User: A glutamate on one helix of this Shewanella HPt domain-containing protein lies against two aromatic rings of an antibody Fv. How do replacements in the antibody change that interface?

Target: MDTKSIINNELTLALSTFFEQYSQEQQLRLRSTLIAELQRLRLELEKCESNDCFKALTHQFVGIARYLQLKNTVPMANSCDQEQLKHQLSDLLNAVMDYVNER

Starting antibody: VH: QVQLVQSGAEVKKPGSSVKVSCKASGGDFRSYDIHWVRQAPGQGLEWMGIIIPLIGITYYNQRFKGRVTITADESTSTAYMELSSLRSEDTAVYYCARSYAFTPGGGPLDVWGQGTLVTVSS VL: DIVMTQTPLSLSVTPGQPASISCRSSQSKVDSNGELLLHWYLQKPGQSPQLLIYEASRRASGVPDRFSGSGSGTDFTLKISRVEAEDVGVYYCMQTLQRPATFGQGTKLEIK

Folding the sequences together gives this model.
């Protein structure tokens, strides 16, 4: 199983575990807010032109990853360059959107 | 840019209540945890409580338990703090302030309102 | 409640000289993720507080690099390498480890 398949399995399991602790009404609020924040981070990362900007956005993404208890994503995000972080953001955003669509 | 704009100054009599508003602009209001902090004249900062819209809960400083109520209206991006049974020692500037909701353990107050002076006198 | 104790409560500094403010908590806990839940604010005369340092040592956006924070456990320090006239005000530390969040009593900085 390659690294991308391991990350996708982690994301699917972590999202299920995270959302199942909340009522369906709470899940709807969390899902929409989480998607909005990941989209904002992705857009800000595209505009990001300084090391200080990049460090701030990395910190925010790591915060979301910790909040969702993404054990593999947290170490990877802390060691990413900007292109790797863009990929991690896209992977998480897609996983959340897929989770929402399947429900 | 996130900004917090509070309602204007109020003069109140002892025993009454005051409700201060805090309107947020910029960003997604549900990603904000809104705190209320007060400062009596010449004194330091005192944390009153927090509303956490992501999970729909509030926490209050026990010093104010029974007298403070914090609410939010997501449709208007406005938080409210109501303090009841006012006393002269409640005379203070009341601030709202934001922390980012996805900060484990609670975060810093990185955006502050301009403050609302509430004067309690007979 | 966690009590935050600041020292000194007041200091006068000649412009261009360094300043150091201490904040001690009655309890400590280091987050397993290495995050320190101690923050510093400056309240300039007539203004709302503004964030200077978060998580003990992280500088907030737009804060000059002459401000730095350090510490762990129960003891935390805010340093200003070269004090300027615009740094006048009251400095507060704040813990967010436990609710209620609590502030230090403040340190007033004045220019000599």
């Amino acid at each position: 199983m390659d690294t991308k398949s391991i990350i996708n399995n982690e994301l699917t399991l972590a999202l299920s575990t995270f959302f199942e602790q909340y009522s369906q009404e709470q899940q709807l609020r969390l899902r929409s807010t989480l998607i909005a924040e990941l989209q904002r981070l992705r857009l800000e990362l595209e505009k990001c032109e300084s090391n200080d900007c990049f460090k701030a956005l990395t910190h925010q993404f790591v915060g979301i990853a910790r909040y969702l208890q993404l054990k593999n994503t947290v170490p990877m995000a802390n060691s990413c360059d900007q292109e790797q972080l863009k990929h991690q953001l896209s992977d998480l955003l897609n996983a959340v959107m897929d989770y929402v669509n399947e429900r | 840019q996130v900004q917090l704009v509070q309602s204007g100054a109020e003069v109140k009599k002892p025993g009454s209540s005051v409700k201060v508003s805090c309107k947020a602009s910029g960003g997604d209001f549900r990603s904000y945890d809104i705190h209320w902090v007060r400062q009596a004249p010449g004194q330091g900062l005192e944390w009153m409580g927090i509303i956490i819209p992501l999970i729909g809960i509030t926490y209050y400083n026990q010093r104010f338990k029974g007298r403070v109520t914090i609410t939010a209206d997501e449709s208007t991006s406005t938080a409210y703090m109501e303090l009841s049974s006012l006393r002269s020692e409640d005379t203070a500037v009341y601030y709202c302030a934001r922390s980012y909701a996805f900060t484990p353990g609670g975060g810093p107050l990185d955006v502050w309102g301009q403050g609302t002076l509430v004067t309690v006198s007979s | 409640d966690i009590v935050m104790t600041q020292t000194p409560l007041s200091l006068s500094v000649t412009p261009g000289q360094p300043a150091s403010i201490s904040c001690r908590s009655s309890q400590s806990k280091v987050d397993s993720n290495g995050e320190l839940l101690l923050h510093w604010y400056l309240q300039k005369p007539g203004q709302s507080p503004q964030l200077l340092i978060y998580e003990a040592s992280r500088r907030a956006s737009g804060v000059p690099d002459r401000f730095s924070g350090s510490g762990s456990g129960t003891d935390f320090t805010l340093k200003i390498s070269r004090v300027e006239a615009e740094d006048v005000g009251v400095y507060y530390c704040m813990q967010t480890l436990q609710r209620p969040a609590t502030f230090g009593q403040g340190t007033k900085l004045e220019i000599k």

Advisor: The structures and outcomes are all computed, not measured, with each effect read from a comparison of predicted interfaces. Each trial is judged against the current lead, and only a replacement with a predicted gain carries forward. Numbering is sequential along each chain rather than by an antibody scheme.

User: What does heavy-chain Tyr100Leu do?

Advisor: This CDR-H3 tyrosine rests against that glutamate, target Glu37, and hydrogen-bonds to it. Leucine is predicted to impair binding. The variant has no reliable pose, but leucine lacks both the ring and the hydroxyl, so the missing hydrogen bond is a plausible cause.

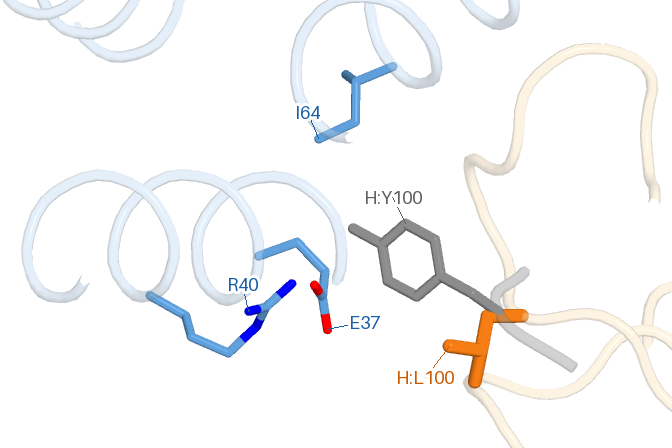
Heavy-chain Tyr100Leu, with the old side chain gray, the new one orange, and target Glu37, Arg40 and Ile64 blue. Only one of the repeated predictions is pictured each time, with dashes for its possible hydrogen bonds; some don't hold up in repeat predictions, and the text doesn't count them.

User: And heavy-chain Phe102Val, in the same loop?

Advisor: The phenylalanine sits among target Thr33, Leu34, Glu37, Ile64 and Tyr67. The result is a predicted loss. Valine's contacts are uncertain, though it is probably too short to span this largely hydrophobic patch.

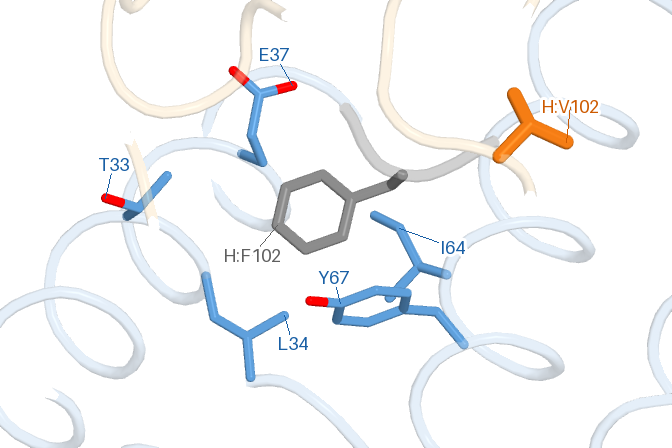
Heavy-chain Phe102Val, overlaid on the lead's pose, with target Thr33, Leu34, Glu37, Ile64 and Tyr67.

User: How about heavy-chain Ser31Asp?

Advisor: In CDR-H1, this serine touches target Glu37 and forms a hydrogen bond with it. Aspartate is predicted to impair binding. No dependable pose emerges, but repulsion between two neighbouring carboxylates is a reasonable inference.

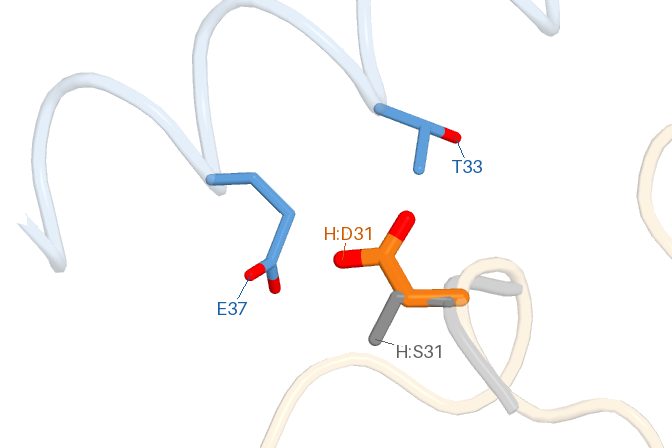
Heavy-chain Ser31Asp, overlaid on the lead's pose, with target Thr33 and Glu37.

User: What happens with light-chain Glu55Ile?

Advisor: This CDR-L2 glutamate hydrogen-bonds to target His59. The replacement brings a predicted loss. The new geometry is unresolved, but isoleucine's side chain cannot form hydrogen bonds, which likely deprives the histidine of a partner.

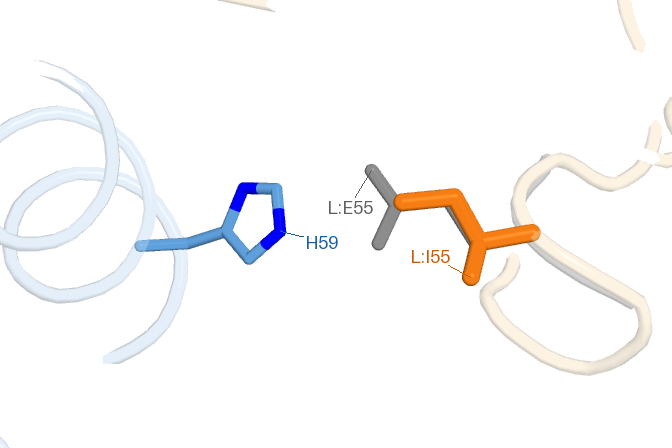
Light-chain Glu55Ile, overlaid on the lead's pose, with target His59.

User: And heavy-chain Pro104Arg?

Advisor: The proline, in CDR-H3, leans against target Arg66. Arginine here is predicted to impair binding. It cannot be placed with confidence; it may repel the target's arginine, or the loop may need proline's rigidity.

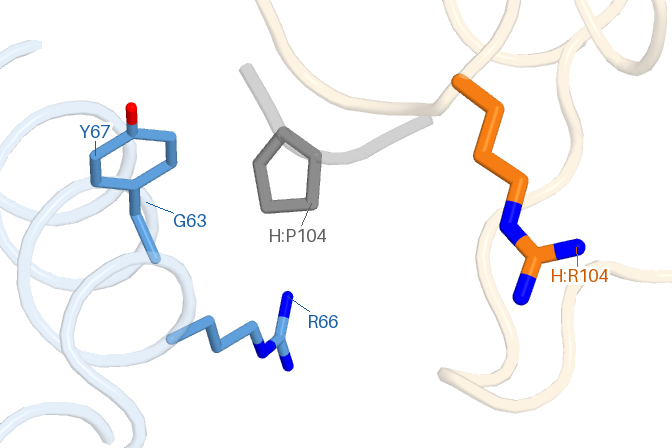
Heavy-chain Pro104Arg, overlaid on the lead's pose, with target Gly63, Arg66 and Tyr67.

User: What about heavy-chain Leu54Ser?

Advisor: This CDR-H2 leucine lies against target Leu30 and Thr33. Predicted binding is about the same, so leucine stays. Serine still touches Thr33 and makes a backbone-to-backbone hydrogen bond with Leu30, which may offset the lost hydrophobic contact.

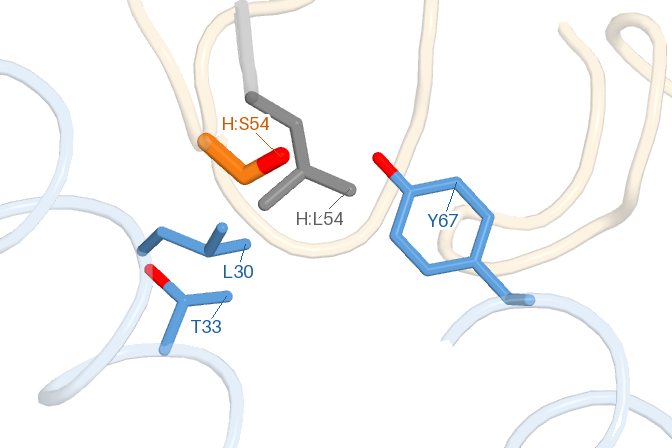
Heavy-chain Leu54Ser beside target Leu30, Thr33 and Tyr67.

User: And heavy-chain Leu54Ile?

Advisor: The trial starts from the same leucine on target Leu30 and Thr33, and gives a predicted loss. There is no trustworthy pose to inspect. Since serine is tolerated, the trouble is probably shape: isoleucine branches next to the backbone and may crowd it.

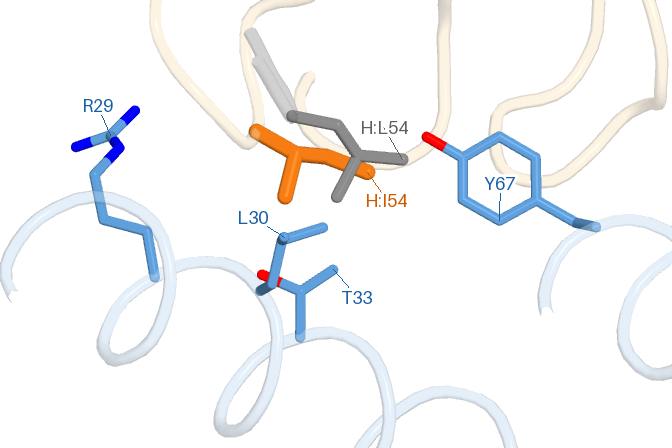
Heavy-chain Leu54Ile beside target Arg29, Leu30, Thr33 and Tyr67.

User: How does heavy-chain Arg30Ile fare?

Advisor: This CDR-H1 arginine hydrogen-bonds to target Ser32 and Thr33. Isoleucine is predicted to improve binding, and the variant becomes the current lead. It only grazes target Arg29 and Thr33, so contacts do not explain the gain. Removing a positive charge near Arg29 may help.

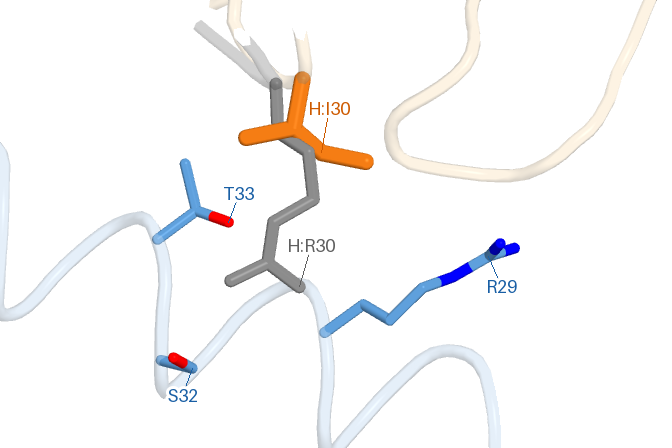
Heavy-chain Arg30Ile with target Arg29, Ser32 and Thr33.

User: What does heavy-chain Phe102Asn do?

Advisor: It removes the ring nestled among target Thr33, Leu34, Glu37, Ile64 and Tyr67. The predicted loss is large, and the pose is uncertain. A small polar amide presumably offers neither the bulk nor the hydrophobic surface this patch suits, whereas valine was at least nonpolar.

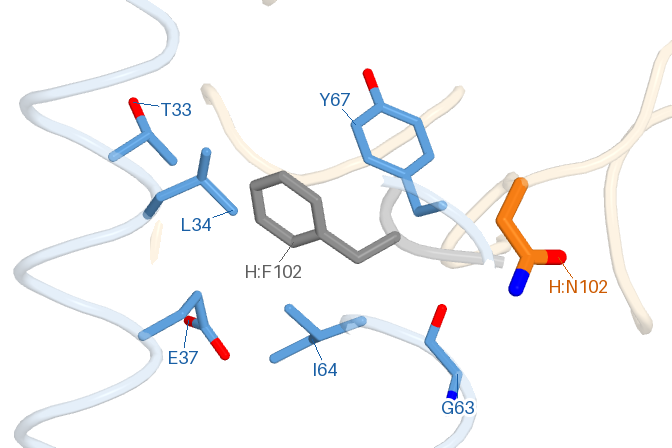
Heavy-chain Phe102Asn, overlaid on the lead's pose, with target Thr33, Leu34, Glu37, Ile64 and Tyr67.

User: And light-chain Tyr54Arg?

Advisor: This framework tyrosine rests on target His59. Predicted binding is essentially unchanged, and tyrosine remains. Arginine lies against the same histidine, suggesting that the contact does not require an aromatic ring.

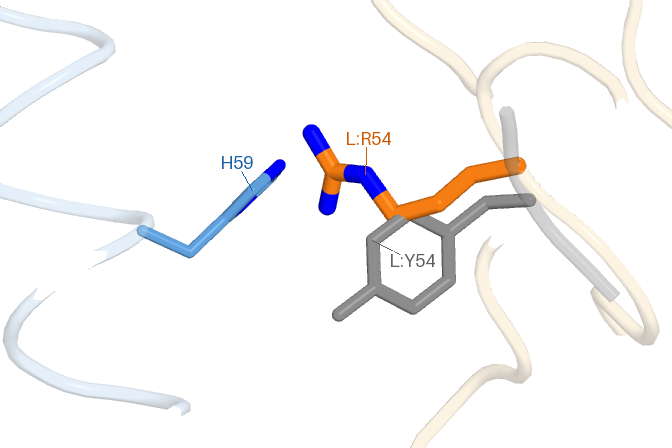
Light-chain Tyr54Arg next to target His59.

User: What about its neighbour, light-chain Glu55Tyr?

Advisor: This is again the glutamate hydrogen-bonded to target His59. Tyrosine is predicted to impair binding severely. Its contacts cannot be read reliably, but together with isoleucine it suggests that the site prefers a carboxylate to a bulky neutral group, even one with a hydroxyl.

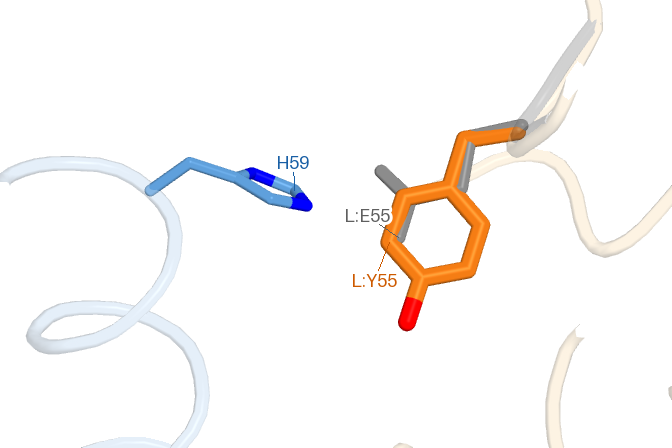
Light-chain Glu55Tyr, overlaid on the lead's pose, with target His59.

User: How about light-chain Asn33Phe?

Advisor: In the current lead, this CDR-L1 asparagine has a backbone hydrogen bond to target Arg66. Phenylalanine gives a predicted gain and carries forward. Its ring meets target Arg66, Gln69, Lys71 and Val74. Covering the valine and the carbon stretches of those polar side chains apparently outweighs the loss of a salt bridge between light-chain Glu35 and target Arg66.

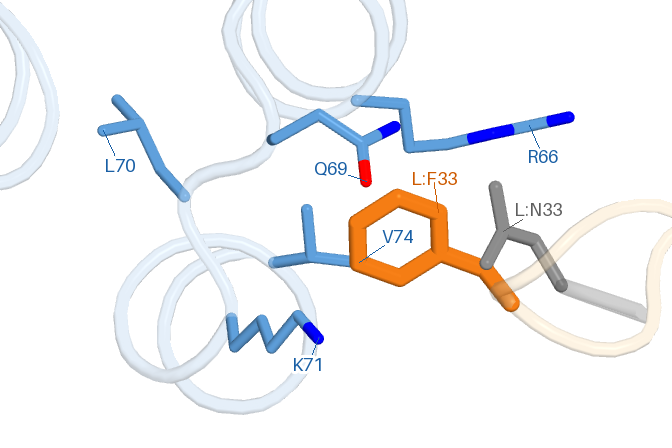
Light-chain Asn33Phe with target Arg66, Gln69, Leu70, Lys71 and Val74.

User: And heavy-chain Ile30Leu?

Advisor: The isoleucine just brushes target Arg29 and Thr33. The replacement is predicted to be roughly neutral and is not kept. Leucine settles against Arg29, and heavy-chain Ser31 regains its hydrogen bond to target Glu37, but these contacts seem to add little overall.

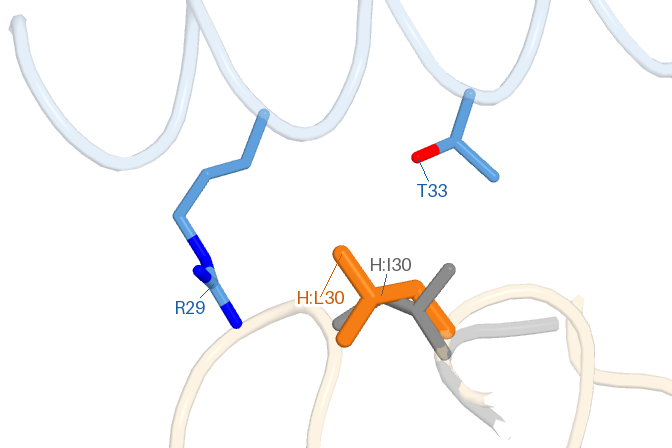
Heavy-chain Ile30Leu near target Arg29 and Thr33.

User: What happens with heavy-chain Ile55Pro?

Advisor: This CDR-H2 isoleucine contacts target Tyr22, Gln26 and Leu30, with a backbone hydrogen bond to Gln26. A large predicted loss follows. Proline still touches Tyr22 and Gln26, but loses that bond and the Leu30 contact. The backbone hydrogen bonds from heavy-chain Pro53 and Leu54 to target Arg29 also vanish, as does the hydrogen bond from light-chain Arg58 to target His59. Proline, rigid and without an amide hydrogen, probably distorts the loop and shifts the antibody.

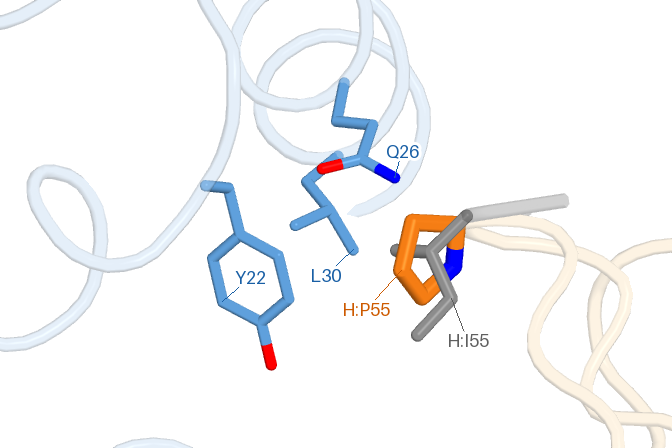
Heavy-chain Ile55Pro with target Tyr22, Gln26 and Leu30.

User: And heavy-chain Ile30Pro?

Advisor: Here isoleucine makes only light contact with target Arg29 and Thr33. Proline is predicted to impair binding. It merely skims Thr33, and heavy-chain Ile55 no longer packs against target Gln26. Being uncharged is evidently not enough; the constrained backbone may disturb the adjacent loop.

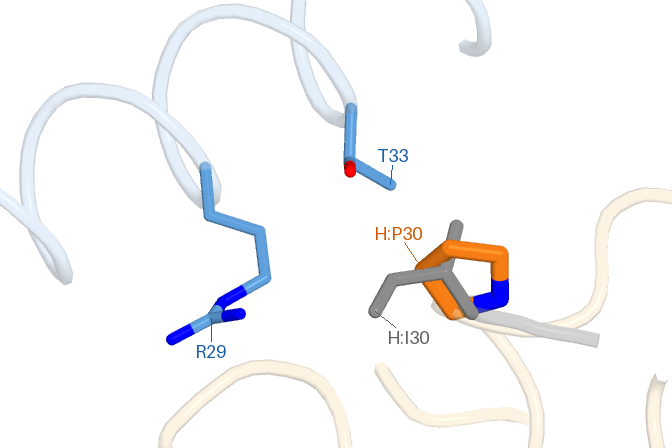
Heavy-chain Ile30Pro near target Arg29 and Thr33.

User: What does light-chain Phe33Trp do?

Advisor: The phenylalanine covers target Arg66, Gln69, Lys71 and Val74. Predicted binding holds about level, so the current lead stands. Tryptophan keeps those contacts and adds target Leu70, while the salt bridge from light-chain Glu35 to target Arg66 returns. The smaller ring may already capture most of what this patch offers.

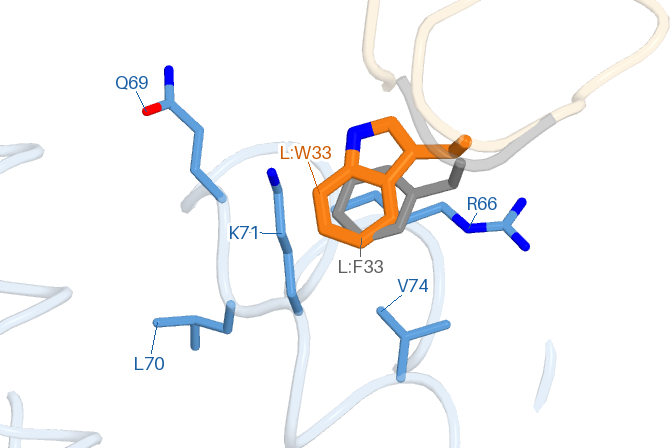
Light-chain Phe33Trp with target Arg66, Gln69, Leu70, Lys71 and Val74.

User: How about heavy-chain Ser31Leu?

Advisor: In the current lead, the serine scarcely reaches target Thr33 and Glu37. Leucine is predicted to improve binding and is kept. It lies against Glu37, and light-chain Glu35 recovers its salt bridge to target Arg66. A larger neutral side chain likely fills space beside Glu37 without the repulsion expected of aspartate.

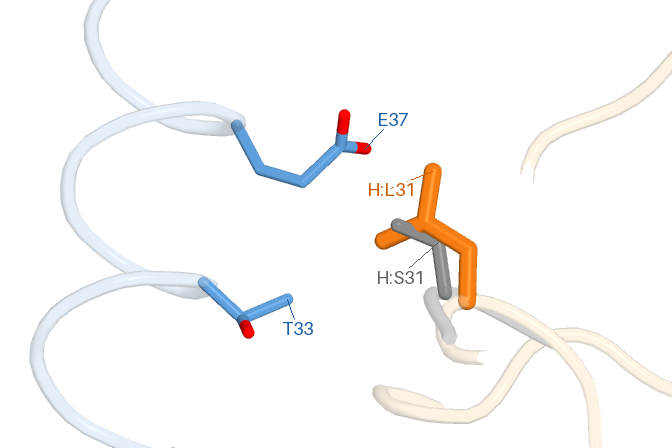
Heavy-chain Ser31Leu beside target Thr33 and Glu37.

User: Which design ranks highest overall?

Advisor: The one combining heavy-chain Arg30Ile and Ser31Leu with light-chain Asn33Phe. It shows a large predicted gain over the start, and its interface is modelled with confidence.

Its sequence: VH: QVQLVQSGAEVKKPGSSVKVSCKASGGDFILYDIHWVRQAPGQGLEWMGIIIPLIGITYYNQRFKGRVTITADESTSTAYMELSSLRSEDTAVYYCARSYAFTPGGGPLDVWGQGTLVTVSS VL: DIVMTQTPLSLSVTPGQPASISCRSSQSKVDSFGELLLHWYLQKPGQSPQLLIYEASRRASGVPDRFSGSGSGTDFTLKISRVEAEDVGVYYCMQTLQRPATFGQGTKLEIK

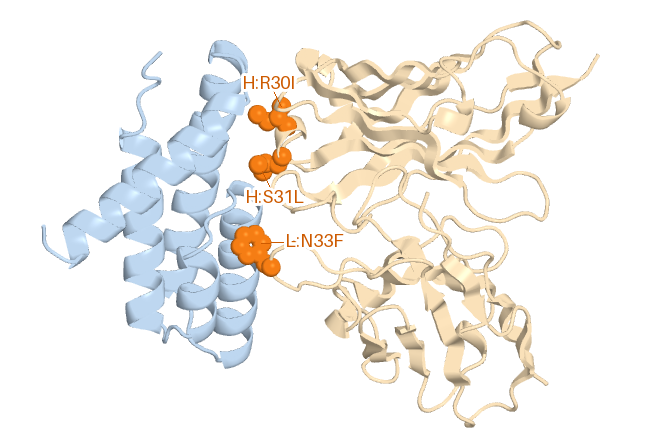
The final complex, with the target pale blue, the antibody pale orange, and side chains that differ from the start as orange spheres.

User: What does this target want from a binder?

Advisor: Around target Glu37, the predictions favor heavy-chain Tyr100 as a hydrogen-bond partner, Phe102 as a large ring on the adjoining hydrophobic patch, and Leu31 as neutral bulk. Near target Arg29, they favor isoleucine or leucine at heavy-chain position 30 and a CDR-H2 that keeps its backbone hydrogen bonds, with isoleucine at 55 and leucine or serine at 54. Heavy-chain Glu74 also forms a salt bridge to that arginine, though no trial tests it.

At target His59, they favor the carboxylate of light-chain Glu55, while light-chain position 54 accepts tyrosine or arginine. Near target Arg66, they favor phenylalanine or tryptophan at light-chain position 33, alongside heavy-chain Pro104.

On the heavy chain, the predictions argue against smaller, nonaromatic residues at 100 and 102, aspartate at 31, arginine at 30 or 104, isoleucine at 54, and proline at 30 or 55. On the light chain, they argue against trading Glu55 for a bulky neutral residue.